User: The target is a rhodanese domain-containing protein from Microbotryomycetes.

Target sequence: MAQQPEETPWHAAFPTPSRSLADSSLATISAEELRKKVEEQSDMFKRDFLVVDVRRTDFEDAFIKGAVNLPAHSFYPTLPSLLPILSRYRAVIFHCQSSSGRGPRCAGWYQDALDEANISKEQSQAVVLTGGIKAWVKAYGDDENVTVKLGDNGRKM

Starting minibinder: SQEEEDKVQKFAFRLLQTFSAVIQSGMTAKEIQELFEIKKKEIESLESPRQIKFADAFINLLQRDKAFRAAEEAAEAQ

Computed backbone of the complex, before any changes:
């Protein structure tokens, strides 16, 4: 609160996660691998994985079918309450625009929370979607079986 | 049973969708409090202990989001 100019990192008030992409300590999944999971488990209510889109102001254009939008800026403070829900999924797959900042940071926080709660990776694991939504849209943006275009479904509850 | 597990999973996923929608809507702290009271009454009518556990997690999410938004509103008022 003491420093809220527009250039302060959005995560400045939160701890640094123990894991990162830079040291290869976070699991990753490619857009092609995720596309296969989305098609094989087309019923979003029965999936053993969950895609978490952490975009906020840039949550526009399209999203992966069955993803939930949990913006990175509020993710850490809400994570203790989210953990009982998210940890039912074998894989919780995080991404942002490019998966180089917000997505990996949220994945790191999630994995740290699992570790602190002694939840095994066989029960639940943080995963990062390589290349984020940009890579997804480039490959599958026009495939309505796996992609939802915003403007027609964005307000569905 | 598998049917019970499917119901619990669907309930959990719908709670995540609802929370996502609340975040995206830009609701005020007052509006979130009103939603909390409605959801609290729905929890009191639930029959499954596992659904109650997930509903409690959802109520905690609403309370944390309410506190976060109230702090933002107070900061903007100054």
């Amino acid at each position: 609160m003491a420093q809220q100019p527009e250039e302060t990192p959005w995560h400045a008030a939160f701890p640094t996660p123990s894991r990162s992409l830079a040291d290869s300590s976070l699991a990753t999944i490619s857009a092609e691998e995720l596309r296969k999971k989305v098609e094989e488990q087309s019923d979003m209510f029965k999936r053993d994985f969950l895609v978490v889109d952490v975009r906020r102001t840039d949550f526009e254009d399209a999203f992966i079918k069955g993803a939930v939008n949990l913006p990175a800026h509020s993710f850490y403070p809400t994570l203790p309450s989210l953990l009982p829900i998210l940890s039912r999924y074998r894989a919780v797959i995080f991404h942002c625009q490019s998966s180089s900042g917000r997505g990996p940071r949220c994945a790191g926080w999630y994995q740290d929370a699992l570790d602190e709660a002694n939840i095994s990776k066989e029960q639940s694991q943080a995963v990062v979607l390589t290349g984020g939504i940009k890579a997804w849209v480039k490959a599958y943006g026009d495939d309505e079986n796996v992609t939802v275009k915003l403007g027609d479904n964005g307000r569905k509850m | 049973s598998q049917e019970e597990e499917d119901k619990v999973q669907k309930f959990a996923f719908r709670l995540l969708q609802t929370f996502s929608a609340v975040i995206q809507s830009g609701m005020t702290a007052k509006e979130i409090q009103e939603l909390f009271e409605i959801k609290k009454k729905e929890i009191e009518s639930l029959e499954s202990p596992r659904q109650i556990k997930f509903a409690d997690a959802f109520i905690n999410l609403l309370q944390r989001d309410k506190a976060f938004r109230a702090a933002e509103e107070a900061a903007e008022a100054q």

All structures and binding effects here are predictions from modelled interfaces, not measurements.

What do the binder mutations E5D and F13I do as a first step?

Reply: They are predicted to be deleterious, so the starting design remains the incumbent, the best so far. There, Glu5 forms a salt bridge with target Arg88, and Phe13 rests against target Met44, Phe45, Leu50 and Val68. The variant cannot be placed reliably, so its contacts and each mutation's share of the loss are unknown.

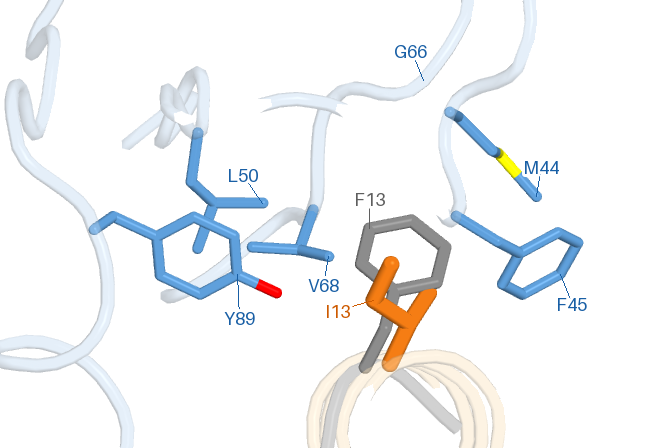
F13I beside target Met44, Phe45, Leu50 and Val68, with the old side chain gray, the new one orange and target residues blue. Here and below, any dashes link polar atoms that lie close in one sampled model; the text follows the consensus of the predictions, so the two can differ.

User: What about V8K with F54M?

Reply: Predicted affinity is about unchanged, and the incumbent stays. Position 8 only grazes target Arg88 as either valine or lysine. On binder helix 3, Phe54 lies against target Pro84 and Ile85, whereas methionine leans on Arg88. Added contacts elsewhere, including binder Leu16 with target Leu50 and Tyr89, may offset that shift.

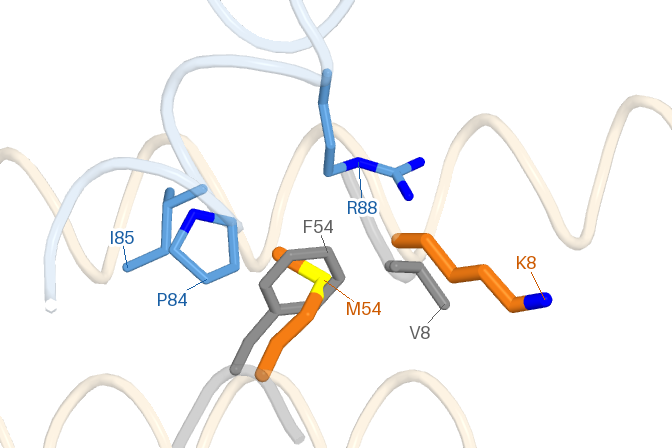
F54M and V8K with target Pro84, Ile85 and Arg88.

User: How do Q17N and F68V fare?

Reply: The pair is predicted to be neutral and is not kept. Gln17 and its shorter replacement both skim the surface around target Val68. Phe68 brushes target His73, while valine finds no lasting partner. Neither position has much contact to lose in this design.

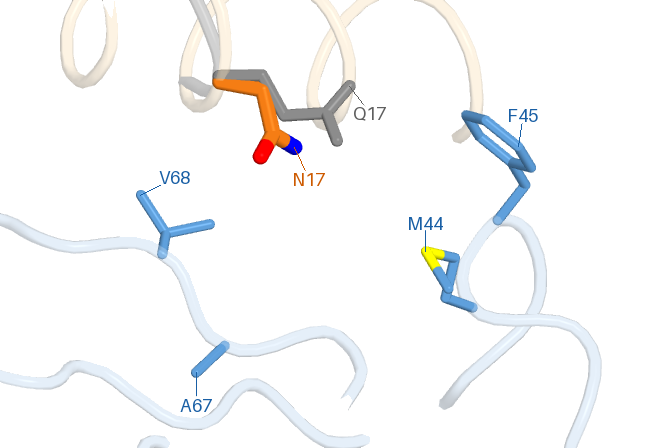
Q17N near target Met44, Phe45, Ala67 and Val68.

User: And F13W with A21I?

Reply: The modelled interaction gets weaker, so both are dropped. Tryptophan retains target Met44 and Phe45 but loses the strand residues Leu50 and Val68, and binder Arg14 comes off target Phe45. The larger ring may fit poorly. Position 21 has no stable target contact either way, though its effect is not isolated.

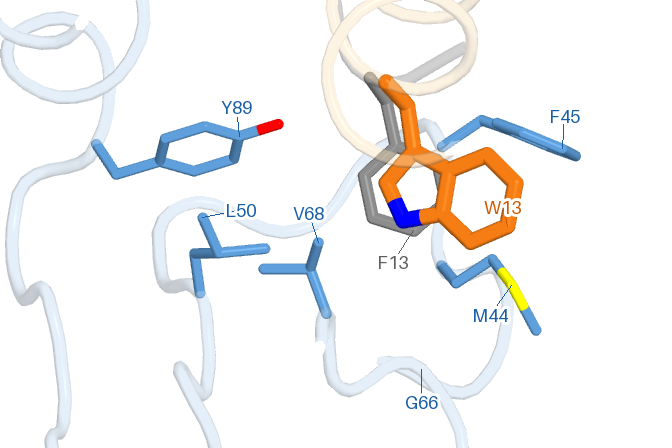
F13W among target Met44, Phe45, Leu50 and Val68.

User: What happens with L16E and Q24V?

Reply: Predicted affinity decreases sharply, and the incumbent stands. Leu16, on binder helix 1, sits against target Ile85 and Leu86, while Gln24 lies at the fringe of target Phe59 and Asn69. No dependable pose emerges for the variant, but burying glutamate's charge among hydrophobic side chains is a plausible cost.

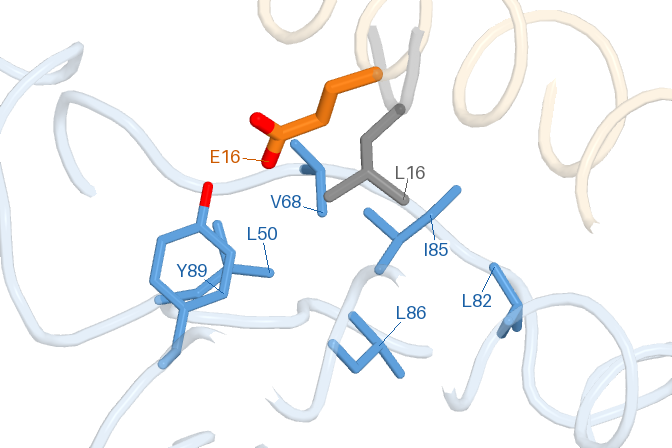
L16E overlaid on the earlier design's pose, with target Leu50, Ile85, Leu86 and Tyr89.

User: The next step is K10R with F36I. What changes?

Reply: The modelled interaction gets much stronger, making this the incumbent. Arg10 lies against target Phe45 just as lysine did, and position 36, on binder helix 2, has no persistent target contact before or after. The contacts do not explain the gain, and neither mutation can be credited alone.

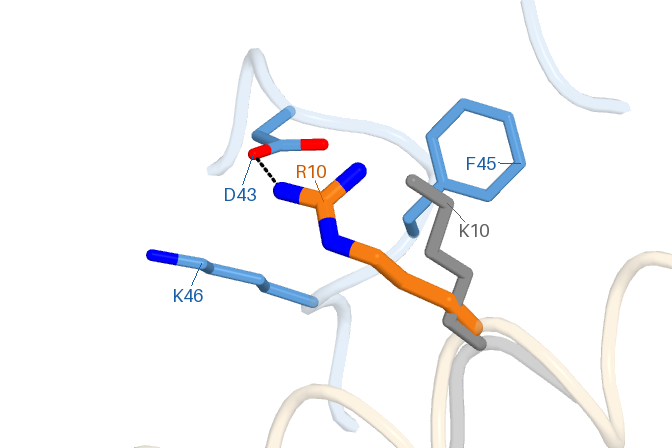
K10R beside target Asp43, Phe45 and Lys46.

User: What do Q17F and A57L do?

Reply: They are predicted to destabilize the complex greatly and are discarded. Ala57 sits against target Ile85, while Gln17 only brushes target Met44 and Phe45. Leucine may be too bulky where the two helices meet, but the variant has no trustworthy placement, and Phe17 could also be responsible.

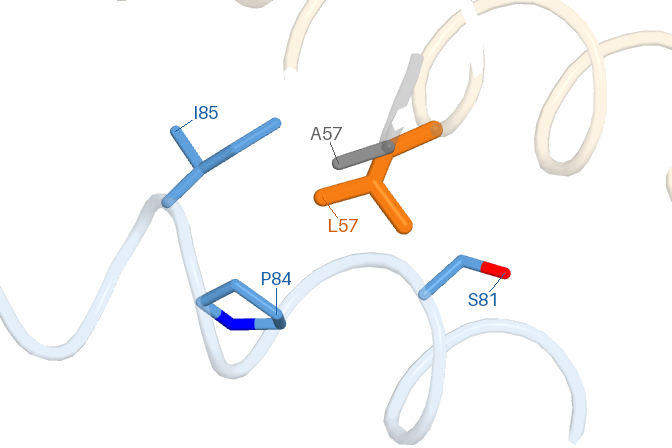
A57L with target Ser81, Pro84 and Ile85.

User: How about R10A and D65Y?

Reply: Predicted affinity increases greatly, and both enter the incumbent alongside Ile36. Ala10 still touches target Phe45 and adds a hydrogen bond between their backbones. Where Asp65 hardly reached target Thr78, tyrosine lies against both Ser74 and Thr78. Binder Asp6 also meets target Lys46, and binder Gln9 re-engages target Arg88 and Tyr89. A small residue may let the target loop approach while the ring covers more surface, though their shares cannot be separated.

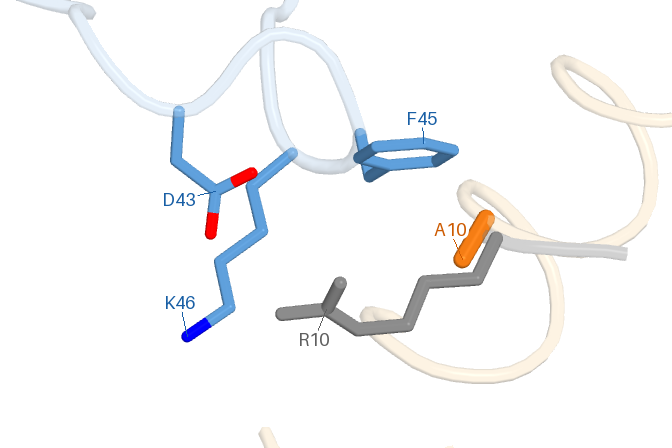
R10A beside target Asp43, Phe45 and Lys46.

User: What comes of F54Q with F68T?

Reply: This step is predicted to be harmless but brings no gain, so the incumbent holds. Phe54 contacts target Ile85 and Arg88, and Phe68 now rests on target His73, Ser74 and Pro77. Both polar replacements make only glancing contact, which suggests that neither ring is essential.

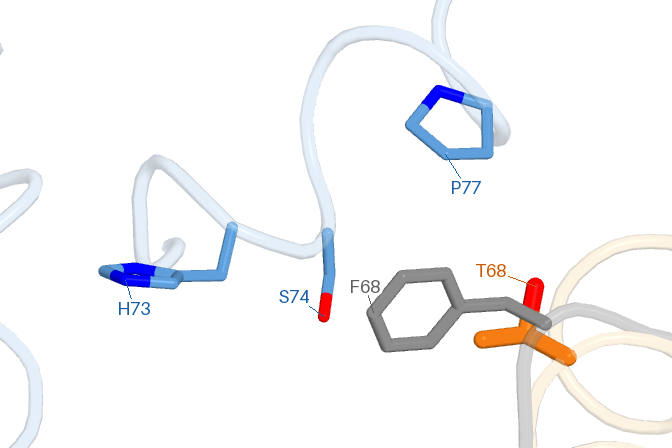
F68T with target His73, Ser74 and Pro77.

User: And F13Y with R14D?

Reply: The modelled interaction stays about as strong, and neither is carried forward. Tyr13 keeps most of phenylalanine's neighbours and hydrogen-bonds to the backbone of target Gly66. Asp14 gives up arginine's contact with target Phe45, while binder Gln17 picks up target Ala67 and Val68. These gains and losses may cancel.

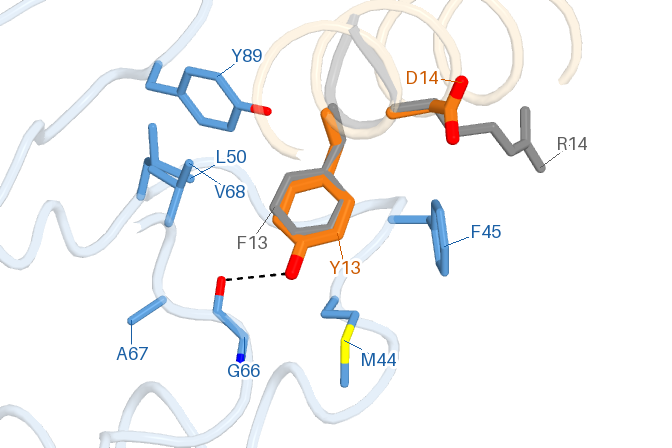
F13Y and R14D near target Met44, Phe45, Leu50 and Gly66.

User: What is the effect of L16I and R64W?

Reply: They are predicted to be very harmful, leaving the incumbent in place. Ile16 keeps target Ile85 and reaches Leu50, Val68 and Tyr89, but loses Leu86. Arg64 lies along target Thr78 and Pro80 and hydrogen-bonds to Ser81. Tryptophan loses that bond and covers target Ser74, Pro77 and Thr78, while binder Tyr65 loses its hold on the same patch. Displacement of Tyr65, isoleucine's different branching, or both could be the cause.

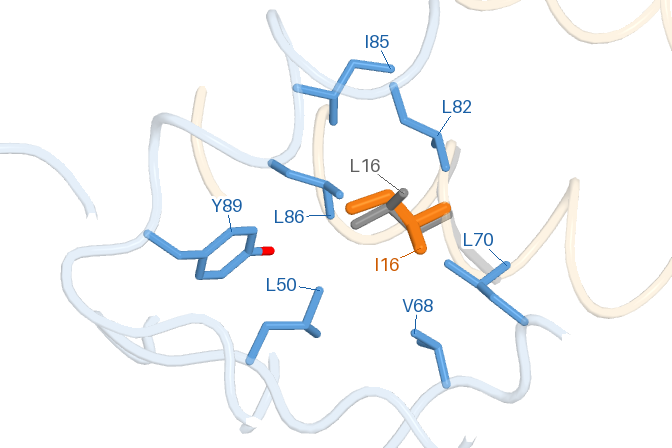
L16I among target Leu50, Val68, Ile85, Leu86 and Tyr89.

User: What about F19P with S20A?

Reply: The modelled interaction gets far weaker, and the pair is rejected. Phe19 nestles against target Leu70, Thr78 and Leu82, none of which proline retains. Ala20 lacks the hydroxyl that bonds serine to the backbone of target Asn69. Proline may also distort binder helix 1, since it cannot donate a backbone hydrogen bond.

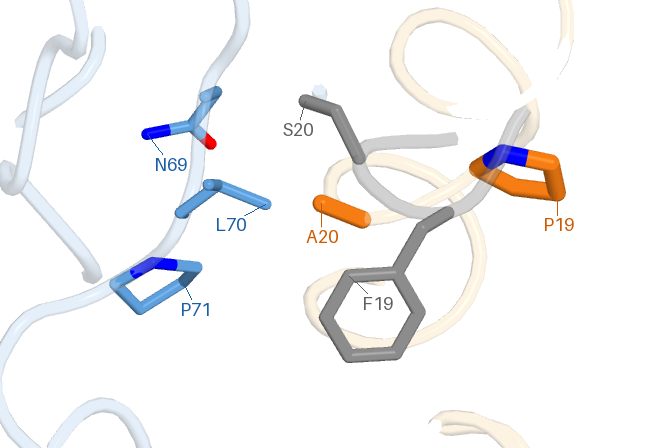
F19P and S20A near target Asn69, Leu70 and Pro71, with the old binder overlaid on the new pose.

User: Suppose R64W is paired with L16F?

Reply: Predicted affinity again decreases steeply, so the incumbent is unchanged. Without a reliable pose, the fate of Leu16's contacts with target Ile85 and Leu86, and of Arg64's bond to target Ser81, is unclear. Tryptophan is common to both losses, but each also changes Leu16, so neither isolates it.

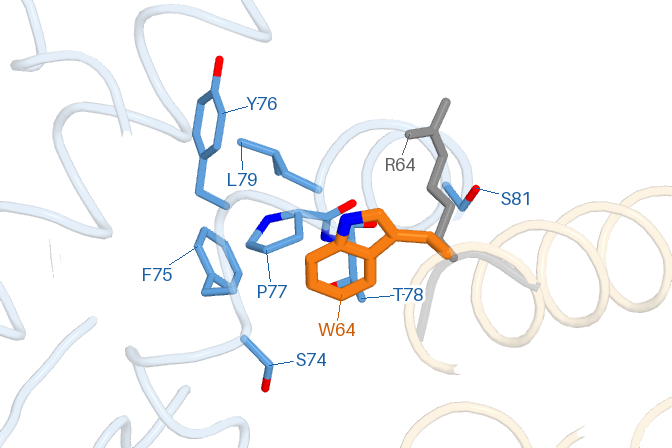
R64W overlaid on the earlier design's pose, with target Ser74, Pro77, Thr78 and Ser81.

User: How do E5Y and Q9W compare?

Reply: They are predicted to be neutral and are not adopted. Tyr5 loses the salt bridge to target Arg88. Trp9 still lies against target Arg88 and Tyr89, but lacks glutamine's hydrogen bonds to Arg88 and the Arg47 backbone. Either those polar links matter little or the broad ring compensates.

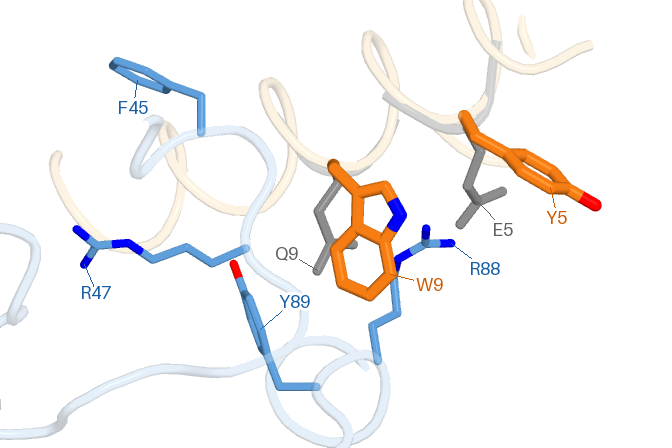
Q9W and E5Y with target Phe45, Arg47, Arg88 and Tyr89.

User: What do I43F and F54L bring?

Reply: Together they are predicted to stabilize the complex, and the variant becomes the incumbent. Leu54 touches target Ile85 and Arg88 as phenylalanine did, while position 43, on binder helix 2, has no lasting target contact in either form. Binder Leu16 adds target Leu50 and Tyr89. The helices may seat better, but similar additions accompany neutral steps, so the explanation is incomplete.

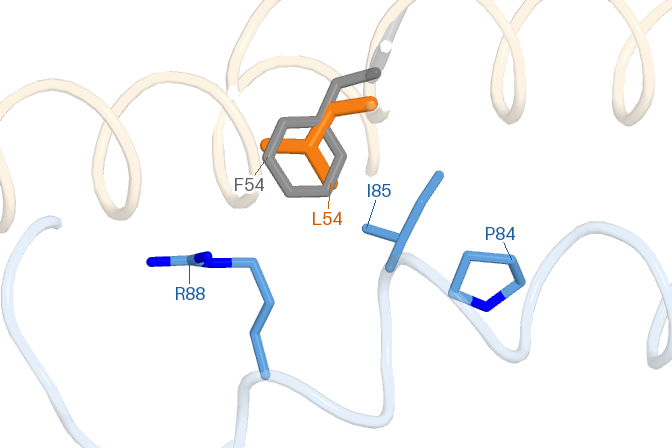
F54L beside target Pro84, Ile85 and Arg88.

User: And R14A with R64T?

Reply: Predicted affinity holds roughly steady, so both arginines stay. Ala14 loses contact with target Phe45. Thr64 gives up target Pro80 but still touches Thr78 and hydrogen-bonds to Ser81, suggesting that a small polar side chain can do much of arginine's job here.

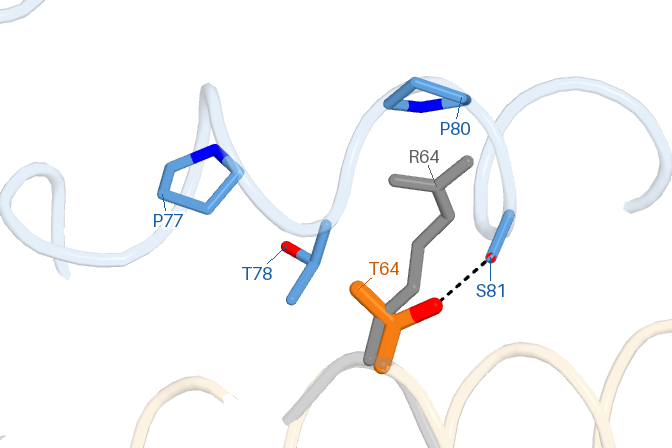
R64T with target Pro77, Thr78, Pro80 and Ser81.

User: What do E5D and F13I do on this incumbent?

Reply: Here they are predicted to be neutral, and are not kept. Asp5 scarcely reaches target Arg88, losing the salt bridge, and Ile13 retains only target Phe45 from the ring's neighbours. The same pair is predicted to harm the starting design, so the mutations accepted since may make these contacts less necessary.

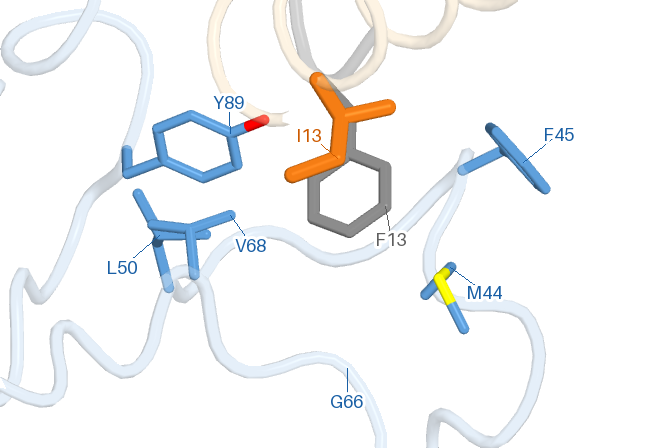
F13I among target Met44, Phe45, Leu50, Gly66 and Val68.

User: How does L16R with L61F turn out?

Reply: It is predicted to be strongly deleterious and is set aside. Leu16 occupies a hydrophobic patch of target Leu50, Ile85, Leu86 and Tyr89, and Leu61 fits against target Thr78, Ser81 and Leu82. The variant's placement is uncertain, but buried charge at 16 and crowding at 61 are both plausible costs.

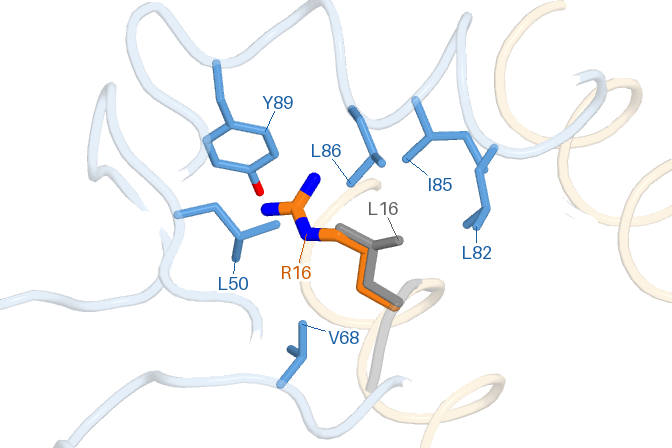
L16R overlaid on the earlier design's pose, with target Leu50, Ile85, Leu86 and Tyr89.

User: What about F13V and N60A?

Reply: The modelled interaction is essentially unchanged, and the incumbent remains. Val13 keeps only target Phe45, which loses its backbone bond to binder Ala10 and its contact with binder Arg14. Position 60 merely skirts target Ser81 either way. The contacts do not explain why these losses cost so little.

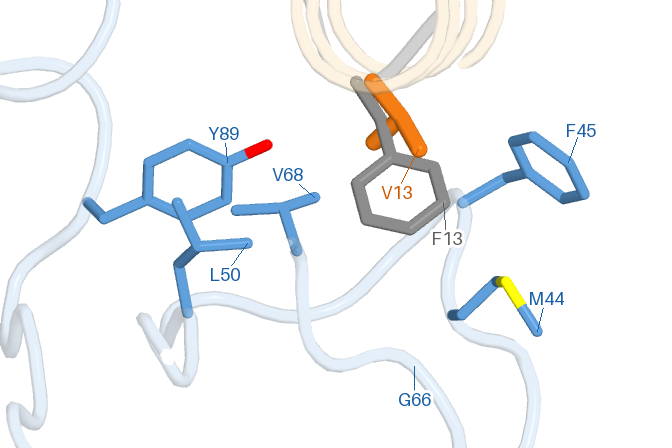
F13V among target Met44, Phae45, Leu50 and Val68.

User: Which design is best overall, and what does this target want from a binder?

Reply: The best carries K10A, F36I, I43F, F54L and D65Y relative to the start, and its predicted affinity is far higher.

Its sequence is: SQEEEDKVQAFAFRLLQTFSAVIQSGMTAKEIQELIEIKKKEFESLESPRQIKLADAFINLLQRYKAFRAAEEAAEAQ

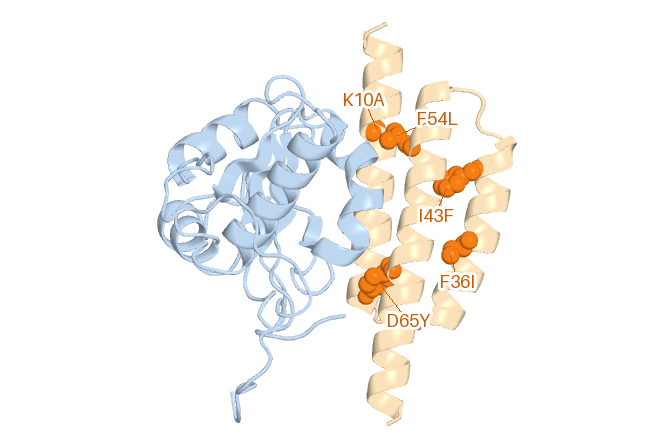
The whole final complex, with the target pale blue, the binder pale orange and side chains that differ from the start as orange spheres.

The predictions favor a hydrophobic face built from binder helices 1 and 3. At its center, Leu16 meets target Leu50, Ile85, Leu86 and Tyr89, Phe19 and Leu61 meet target Thr78 and Leu82, and small Ala57 sits against target Ile85. Every step altering one of these is predicted to be very harmful, although each includes a second mutation.

Around that center, they favor alanine at binder position 10 beside target Phe45, leucine at 54, and tyrosine at 65 over target Ser74 and Thr78. Hydrogen-bonding side chains at binder positions 20 and 64 appear to suit target Asn69 and Ser81. Binder Ile36 and Phe43 accompany gains without steady target contact. Binder positions 5, 9, 14 and 68 appear more forgiving, as does 13 in the improved designs.

The predictions argue against binder changes that put charge at 16 or proline within helix 1, and suggest caution with reshaping Leu16, adding bulk at 57 or 61, or placing tryptophan at 13 or 64.